Scientist: The target is a small domain of dihydrolipoamide acyltransferase from Gammaproteobacteria, and the binder is an antibody Fv, numbered sequentially along each chain.

The target sequence is: MAVSMQNGVLLEWYADNGSEVIEGQPLYSLEIEKTAVDVEAPATGILTCTGEEGETYPVGAVIGEITTS

The starting design is: VH: QVQLQESGAELVRPGASVKLSCKASGYRFTSAIINWVKQRPGQGLEWIGNIDPEDGEVNYNQKFKDKATLTVDKSSNTAYIQLSSPTSEDSAVYYCTRRTRYRIYWGQGTTLTVSA VL: DIQLTQSPALMSASPGEKVTMTCSASSSVKYIYWYQQKPRSSPKPWIYLTVTKASGVPARFSGSGSGTSYSLTISSMEAEDAATYYCQQFEGGVVTFGGGTKLELK

Predicted starting complex, target first:
């Protein structure tokens, strides 16, 4: 399942690349107009991080993937 | 990527004030709380306190309130812990950590030895 | 402040055995973090957010729990797993650590 960015700066990944994440847990934070917003994992599975912390991404940009079983 | 580079090992005499440093890189220094953690040889981990680099606000574990002083220098992205009147009980590894809402990132630790 | 009590303080396991250690909180917390520490080394992040393994952590490790009761499990002990494990929380800004569980190879 793709992890798609909201418009803004990717601030921090809350899970490492290659780790298992659980649906609903904090997955990453982003900054929109100086406001930090936490985004939750949309599914349970193995996270692949492709987005880089500190980089700006537009709405719908794919910054990662969760591989379900 | 994100690094917390702590100062090198220190050997001090009892009573000689010492200041340990923790230089941060790879993230915006004011975006995360810096914590300091003490570990004596063979002992567990003790939280000393934290400092918010944005405004310099400090919270201390009561045990360390009269021992440790936490400061930051935003221009050099460096956090400091100063230990007053060190004794052998202060001989330990001191870790700085970067705390965000859901993660803690650790420095490599600085060994302080207070010799009699 | 929320106090964390780890048990047992000391345990041993033979290769292949399942290992479970616990971390009890004095009041409810949402997330527990686990660290592995070997002698003369700094603590290594091991489990984040109760269940999320840090990079490089073997699949045999898992974290679980909620509320006041949390566990770290090794499905099959290996020699390299001998270490001290600490639980931690920082809800509300104050960091507390459990006293540690020392896991030895039997």
């Amino acid at each position: 399942m793709a992890v798609s960015m909201q418009n803004g700066v990717l601030l921090e990944w809350y899970a490492d690349n290659g780790s298992e994440v659980i649906e609903g847990q904090p997955l990453y934070s982003l900054e929109i107009e100086k406001t930090a917003v936490d985004v939750e994992a949309p599914a349970t599975g193995i996270l692949t991080c492709t987005g880089e912390e500190g980089e700006t991404y537009p709405v719908g940009a794919v910054i990662g993937e969760i591989t379900t079983s | 990527q994100v690094q917390l580079q702590e100062s090198g090992a220190e050997l001090v005499r009892p009573g000689a004030s010492v200041k340990l440093s923790c230089k941060a890189s790879g993230y915006r220094f004011t975006s995360a709380i810096i914590n300091w953690v003490k570990q004596r040889p063979g002992q567990g981990l003790e939280w000393i306190g934290n400092i918010d680099p944005e405004d310099g606000e400090v919270n201390y574990n009561q045990k360390f309130k009269d021992k440790a002083t936490l400061t930051v220098d935003k221009s050099s992205n460096t956090a400091y812990i100063q230990l007053s009147s060190p004794t052998s009980e202060d001989s330990a590894v001191y870790y700085c950590t970067r705390r965000t809402r859901y993660r803690i990132y650790w420095g490599q630790g600085t060994t302080l030895t207070v010799s009699a | 402040d929320i106090q964390l009590t780890q048990s047992p303080a000391l345990m041993s396991a033979s290769p292949g055995e399942k290992v479970t250690m616990t971390c009890s909180a004095s009041s409810s917390v949402k997330y527990i973090y686990w660290y592995q520490q070997k002698p003369r080394s700094s603590p290594k992040p091991w489990i984040y957010l109760t269940v999320t393994k840090a990079s490089g952590v073997p699949a045999r490790f898992s974290g679980s729990g909620s509320g006041t009761s949390y566990s770290l499990t090794i499905s099959s002990m290996e020699a390299e797993d001998a270490a001290t494990y600490y639980c931690q929380q920082f809800e509300g800004g104050v960091v507390t650590f459990g006293g540690g569980t020392k896991l030895e190879l039997k």

What is the site like?

Colleague: It is a patch of strands and loops where the acidic Glu12, Asp16, Glu20 and Asp38 accompany the less polar Tyr14, Ile22 and Pro26. The antibody approaches mainly through CDR-H3 and CDR-L2. Every structure and binding effect here is a computed estimate, not a measurement.

Scientist: The starting design is our baseline. What happens with VH Y102E and VL L49M/T52S/S55G?

Colleague: That is a large predicted loss, with no reliable pose. In the baseline, VH Tyr102 rests against target Tyr14 and Pro26, VL Leu49 grazes that area, VL Thr52 hydrogen-bonds to target Gln25, and VL Ser55 touches target Asp16. Trading a ring for a negative charge probably suits this acidic surface poorly, but the four substitutions cannot be separated.

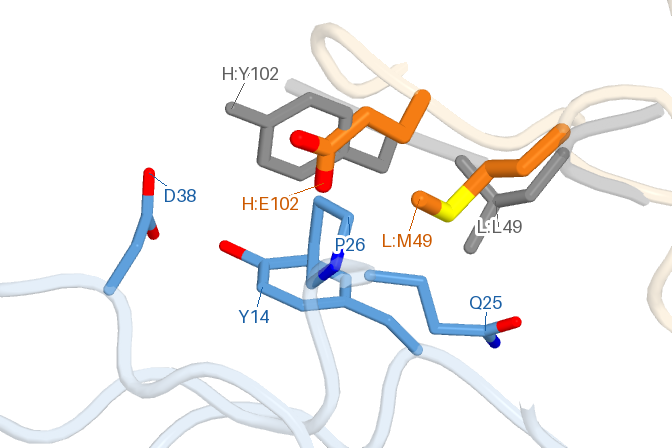
VH Y102E and VL L49M are overlaid on the baseline pose near target Tyr14, Gln25, Pro26 and Asp38, with old side chains gray, new ones orange and target residues blue. Only one of the repeated predictions is pictured each time, with dashes for its possible hydrogen bonds; the text follows the consensus of the predictions, so the two can differ.

Scientist: How about VH R98H/T100V with VL Y31F/L49P?

Colleague: It ranks far lower and has no dependable placement. VH Thr100 normally hydrogen-bonds to target Glu12, which valine's side chain cannot do. VL Tyr31, which lies against target Pro26, loses its hydroxyl, and proline could distort CDR-L2. VH Arg98 has no stable contact to lose. Any of the four might contribute.

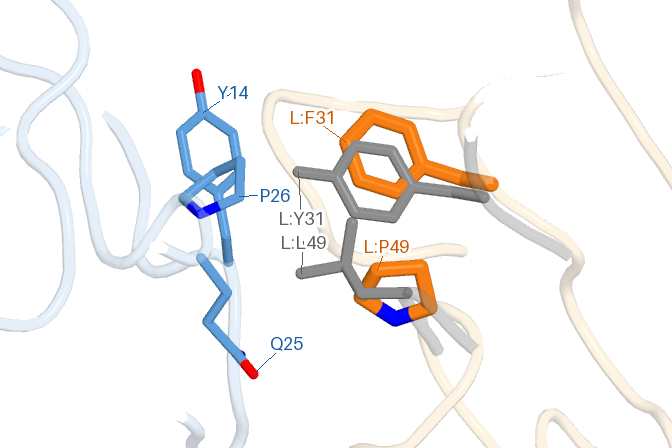
VL Y31F/L49P is overlaid on the baseline pose beside target Tyr14, Gln25 and Pro26.

Scientist: And VH Y102W alone?

Colleague: It is predicted to be severely damaging, leaving the pose uncertain. Tryptophan is still aromatic, so I infer that the spot against target Tyr14 and Pro26 depends on tyrosine's particular shape or hydroxyl.

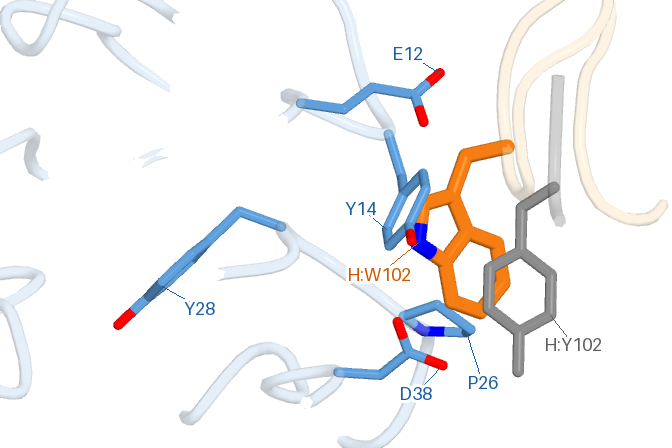
VH Y102W is overlaid on the baseline pose among target Glu12, Tyr14, Pro26, Tyr28 and Asp38.

Scientist: What about VH R101F/R103F/Y105D with VL S55Y?

Colleague: This candidate scores far below the baseline, without a trustworthy pose. Phenylalanines cannot make the salt bridges from VH Arg101 to target Asp38 and VH Arg103 to target Asp16. Aspartate replaces VH Tyr105, a hydrogen-bond donor to target Glu12, and VL position 55 gains bulk near target Asp16. Poorer charge matching is a plausible shared cause.

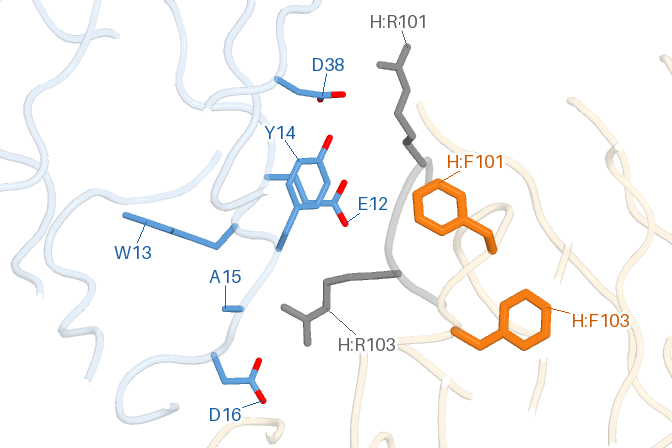
VH R101F/R103F is overlaid on the baseline pose near target Glu12, Trp13, Tyr14, Asp16 and Asp38.

Scientist: What does VL Y48T do?

Colleague: It gives a predicted gain and becomes the baseline. The framework tyrosine leans on target Asp16, whereas threonine makes no lasting contact. Meanwhile, VH Tyr105 adds packing against target Glu12. Removing the ring may let the neighboring loops settle better, though the contacts don't establish that.

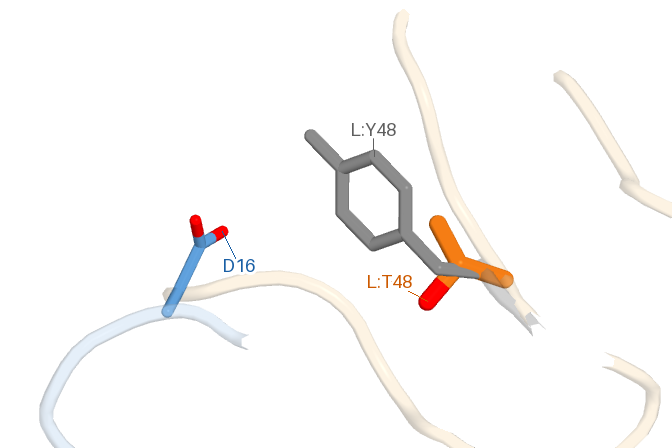
VL Y48T is shown beside target Asp16.

Scientist: From there, how does VH Y102D/Y105W with VL Y31N/A54R fare?

Colleague: Predicted affinity is much lower, and no convincing pose emerges. Three interface tyrosines go at once: VH Tyr102 against target Tyr14 and Pro26, VH Tyr105 at target Glu12, and VL Tyr31 against target Pro26. Arginine replaces VL Ala54, which only brushes target Asp16. Stripping so much ring packing could explain the result.

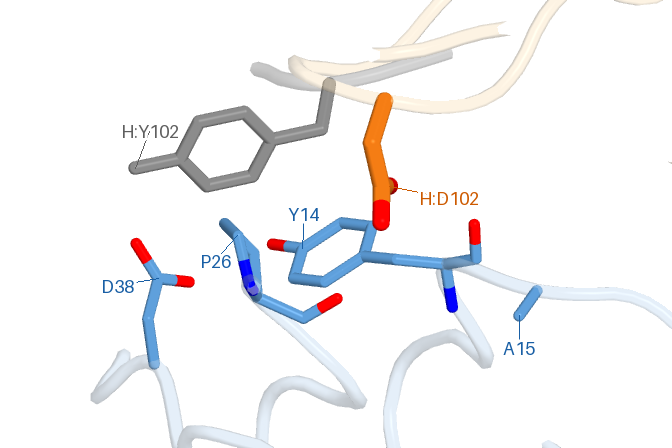
VH Y102D is overlaid on the baseline pose near target Tyr14, Ala15, Pro26 and Asp38.

Scientist: And VH Y102W/R103N/Y105G with VL L49P?

Colleague: It ranks far lower, again with an unreliable pose. Y102W is already damaging by itself, so the others are hard to judge. Asparagine cannot reproduce the salt bridge from VH Arg103 to target Asp16, glycine offers target Glu12 no side chain, and proline constrains the CDR-L2 backbone.

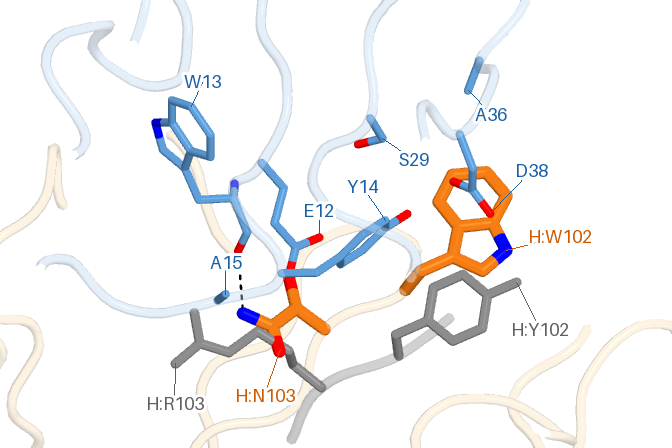
VH Y102W/R103N is shown near target Glu12, Trp13, Tyr14 and Asp38.

Scientist: What about VH Y102Q?

Colleague: That is a large predicted loss, and the placement is uncertain. Glutamine can hydrogen-bond but has no flat ring to lay against target Tyr14 and Pro26. Together with the tryptophan result, this suggests that neither polarity nor aromaticity alone is enough.

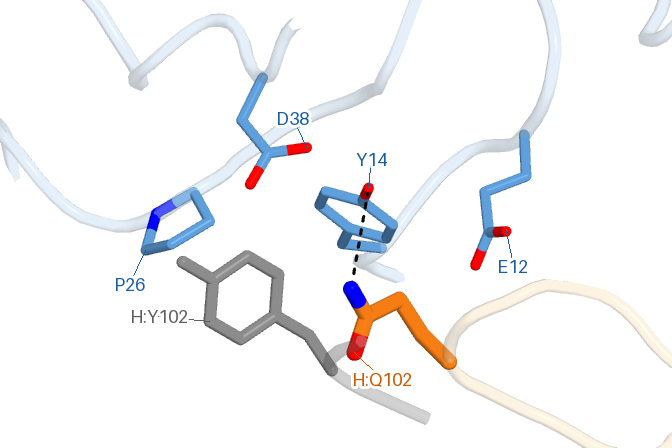
VH Y102Q is shown among target Glu12, Tyr14, Pro26 and Asp38.

Scientist: How does VL L49F compare?

Colleague: It is predicted to be advantageous, so it joins the baseline. Leucine only skims target Tyr14, Gln25 and Pro26, while phenylalanine presses against the latter two, probably because its broader face bridges the gap. VL Thr52 also gains packing on target Glu20. In exchange, VH Tyr105 stops packing against target Glu12, and VL Ser55 loses a backbone hydrogen bond to target Asp16.

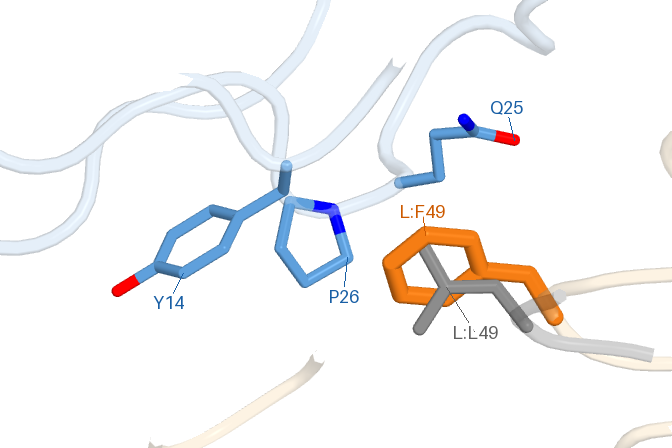
VL L49F is shown with target Tyr14, Gln25 and Pro26.

Scientist: And VL K53R?

Colleague: It is predicted to be tolerated, ranking about level, and the baseline keeps lysine. Both side chains form a salt bridge with target Glu20, so either positive group seems to serve.

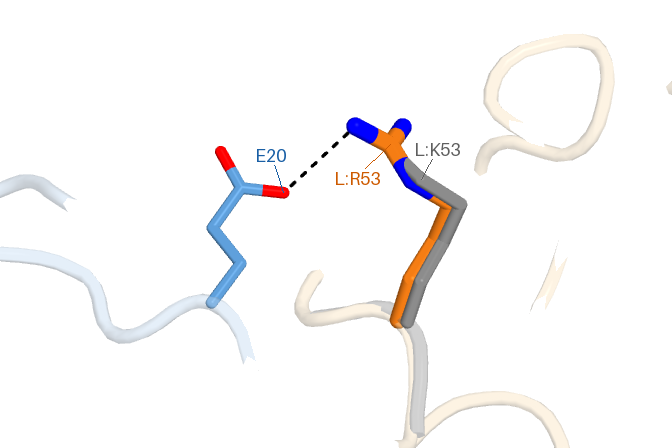
VL K53R is shown beside target Glu20.

Scientist: What happens with VH R98D?

Colleague: Predicted affinity is far lower. The arginine only grazes target Glu12, aspartate has no persistent contact, and VL Thr52 loses its packing on target Glu20. Those small changes hardly explain the drop. Reversing a charge near an acidic surface may cause repulsion, or it may unsettle CDR-H3.

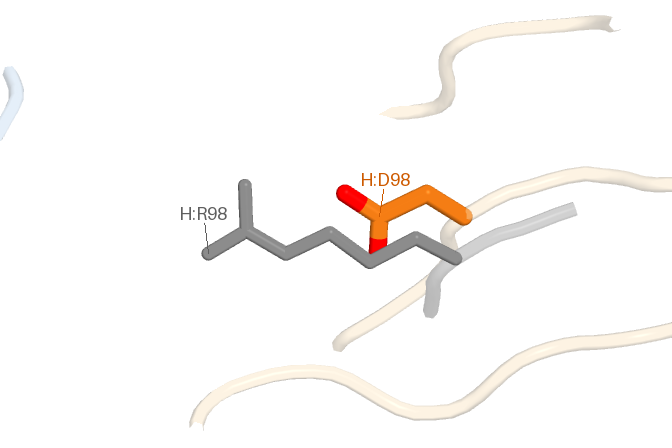
VH R98D is shown with the earlier binder overlaid on the new pose and no target residue close enough to draw.

Scientist: How about VH T30S/R99Q with VL F49L/K53R?

Colleague: It scores about the same as the baseline, which stays. Neither VH position holds a steady contact before or after. VL Leu49 retains packing on target Pro26 but not Gln25, and VL Arg53 merely brushes target Ser19 and Glu20, without the salt bridge. VL Thr52 loses its packing on target Glu20, while VL Ser55 regains its backbone bond to target Asp16. These shifts may offset one another.

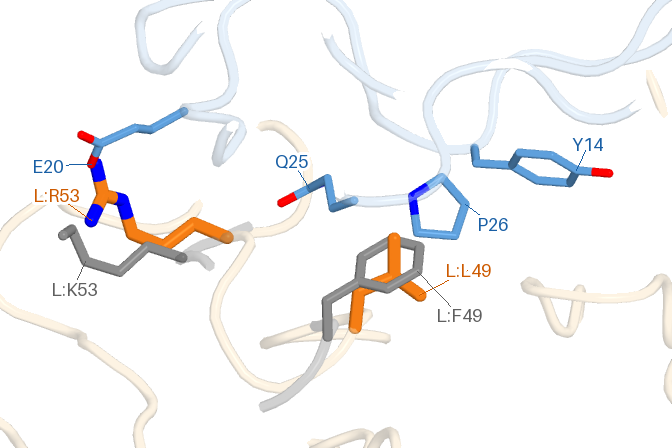
VL F49L/K53R is shown with target Tyr14, Glu20, Gln25 and Pro26.

Scientist: And VH T30V/R99Q with VL V51F/S55A?

Colleague: This candidate ranks higher and is the new baseline. VL Phe51 packs against target Ile22, which valine only skims, and VL Ala55 nestles against target Gly18 and Ser19, where serine sits loosely. VL Thr52 exchanges its hydrogen bond to target Gln25 for packing on Val21 and Ile22, and VH Tyr105 packs against target Glu12 again. The two substituted VH positions still lack stable contacts. A closer CDR-L2 fit is a plausible reason, but no single substitution can take the credit.

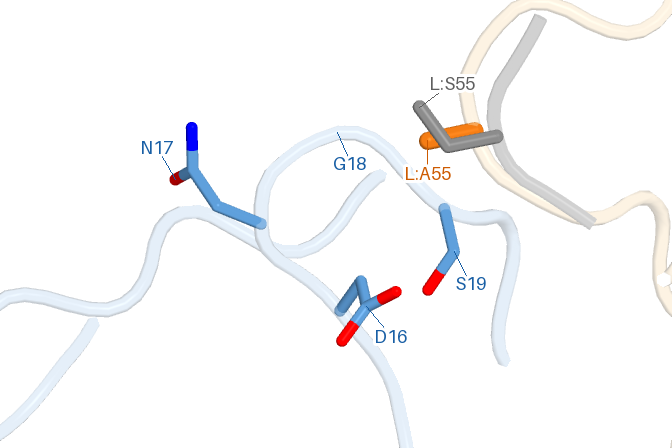
VL S55A is shown beside target Asp16, Asn17, Gly18 and Ser19.

Scientist: What does VH R101W do?

Colleague: It is predicted to be very damaging. The salt bridge to target Asp38 disappears, tryptophan finds no steady replacement contact, and VH Tyr105 loses its packing on target Glu12. Bulk apparently cannot stand in for charge here.

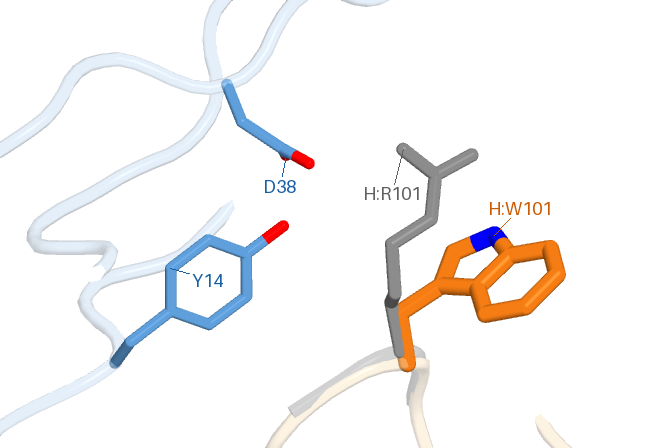
VH R101W is shown near target Tyr14 and Asp38.

Scientist: And VH T100A?

Colleague: It scores far below the baseline. Threonine both hydrogen-bonds to and packs against target Glu12, while alanine hardly reaches it. VH Tyr105 also loses its packing there. VH Arg98 forms a new salt bridge with that glutamate, yet this does not compensate, suggesting that the close fit of threonine and its hydroxyl matters.

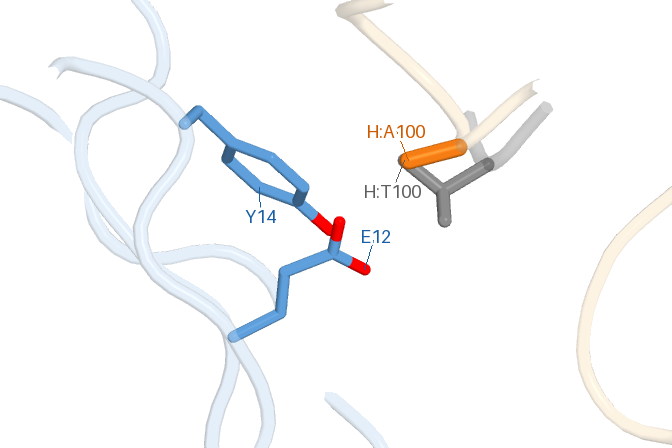
VH T100A is shown near target Glu12 and Tyr14.

Scientist: What about VH R98K/R103Y with VL K53H/A55L?

Colleague: The result is a large predicted loss. VH Tyr103 still touches target Tyr14 and hydrogen-bonds to Asp16, but lacks arginine's salt bridge and its bond to the target Trp13 backbone. VL His53 has only a hydrogen bond to target Glu20, replacing lysine's salt bridge, packing and backbone bonds. VH Thr100 and Tyr105 both lose their hydrogen bonds to target Glu12.

VL Leu55 keeps its packing on target Gly18 and Ser19, and new contacts appear, including a salt bridge from VH Lys98 to target Glu53. They seemingly cannot replace the original polar network, though the individual effects are unresolved.

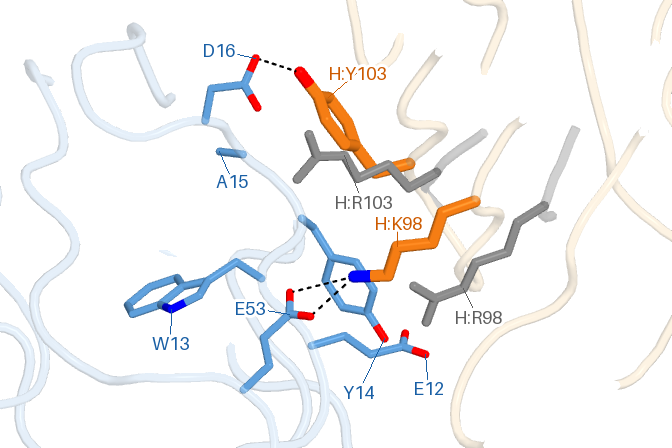
VH R103Y/R98K is shown with target Glu12, Trp13, Tyr14, Asp16 and Glu53.

Scientist: Which design comes out best overall?

Colleague: The one carrying VH T30V/R99Q and VL Y48T/L49F/V51F/S55A. It ranks far above the start, and its predicted interface is confident.

Its sequence is: VH: QVQLQESGAELVRPGASVKLSCKASGYRFVSAIINWVKQRPGQGLEWIGNIDPEDGEVNYNQKFKDKATLTVDKSSNTAYIQLSSPTSEDSAVYYCTRQTRYRIYWGQGTTLTVSA VL: DIQLTQSPALMSASPGEKVTMTCSASSSVKYIYWYQQKPRSSPKPWITFTFTKAAGVPARFSGSGSGTSYSLTISSMEAEDAATYYCQQFEGGVVTFGGGTKLELK

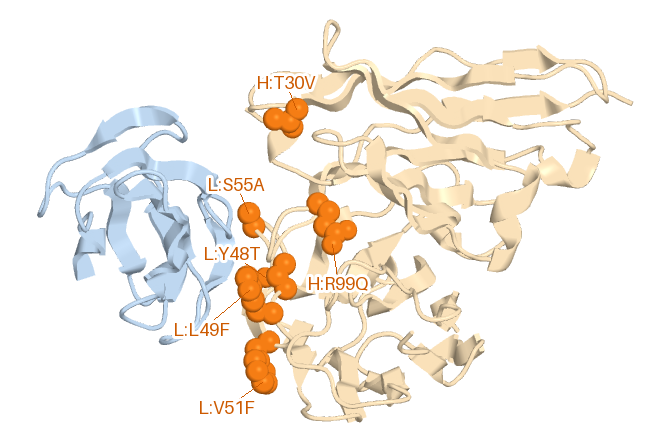
The final complex shows the target in pale blue and the binder in pale orange, with side chains that differ from the start as orange spheres.

Scientist: So what does this target want from a binder?

Colleague: The predictions favor positive side chains facing its acids: VH Arg101 at target Asp38, VH Arg103 at target Asp16, and lysine or arginine at VL position 53 for target Glu20. Target Glu12 is served by the hydroxyls of VH Thr100 and Tyr105. VH position 102 favors tyrosine against target Tyr14 and Pro26, with VL Tyr31 alongside.

On the VL side, they favor a smaller threonine at 48 and phenylalanine at 49, against target Tyr14, Gln25 and Pro26. VL Phe51 on target Ile22 and VL Ala55 on target Gly18 and Ser19 are supported only as part of a group, with VL Thr52 fitting along target Glu20 to Ile22. The predictions argue against putting acids into CDR-H3, trading its salt bridges for aromatic bulk, or replacing VH Thr100 or Tyr102.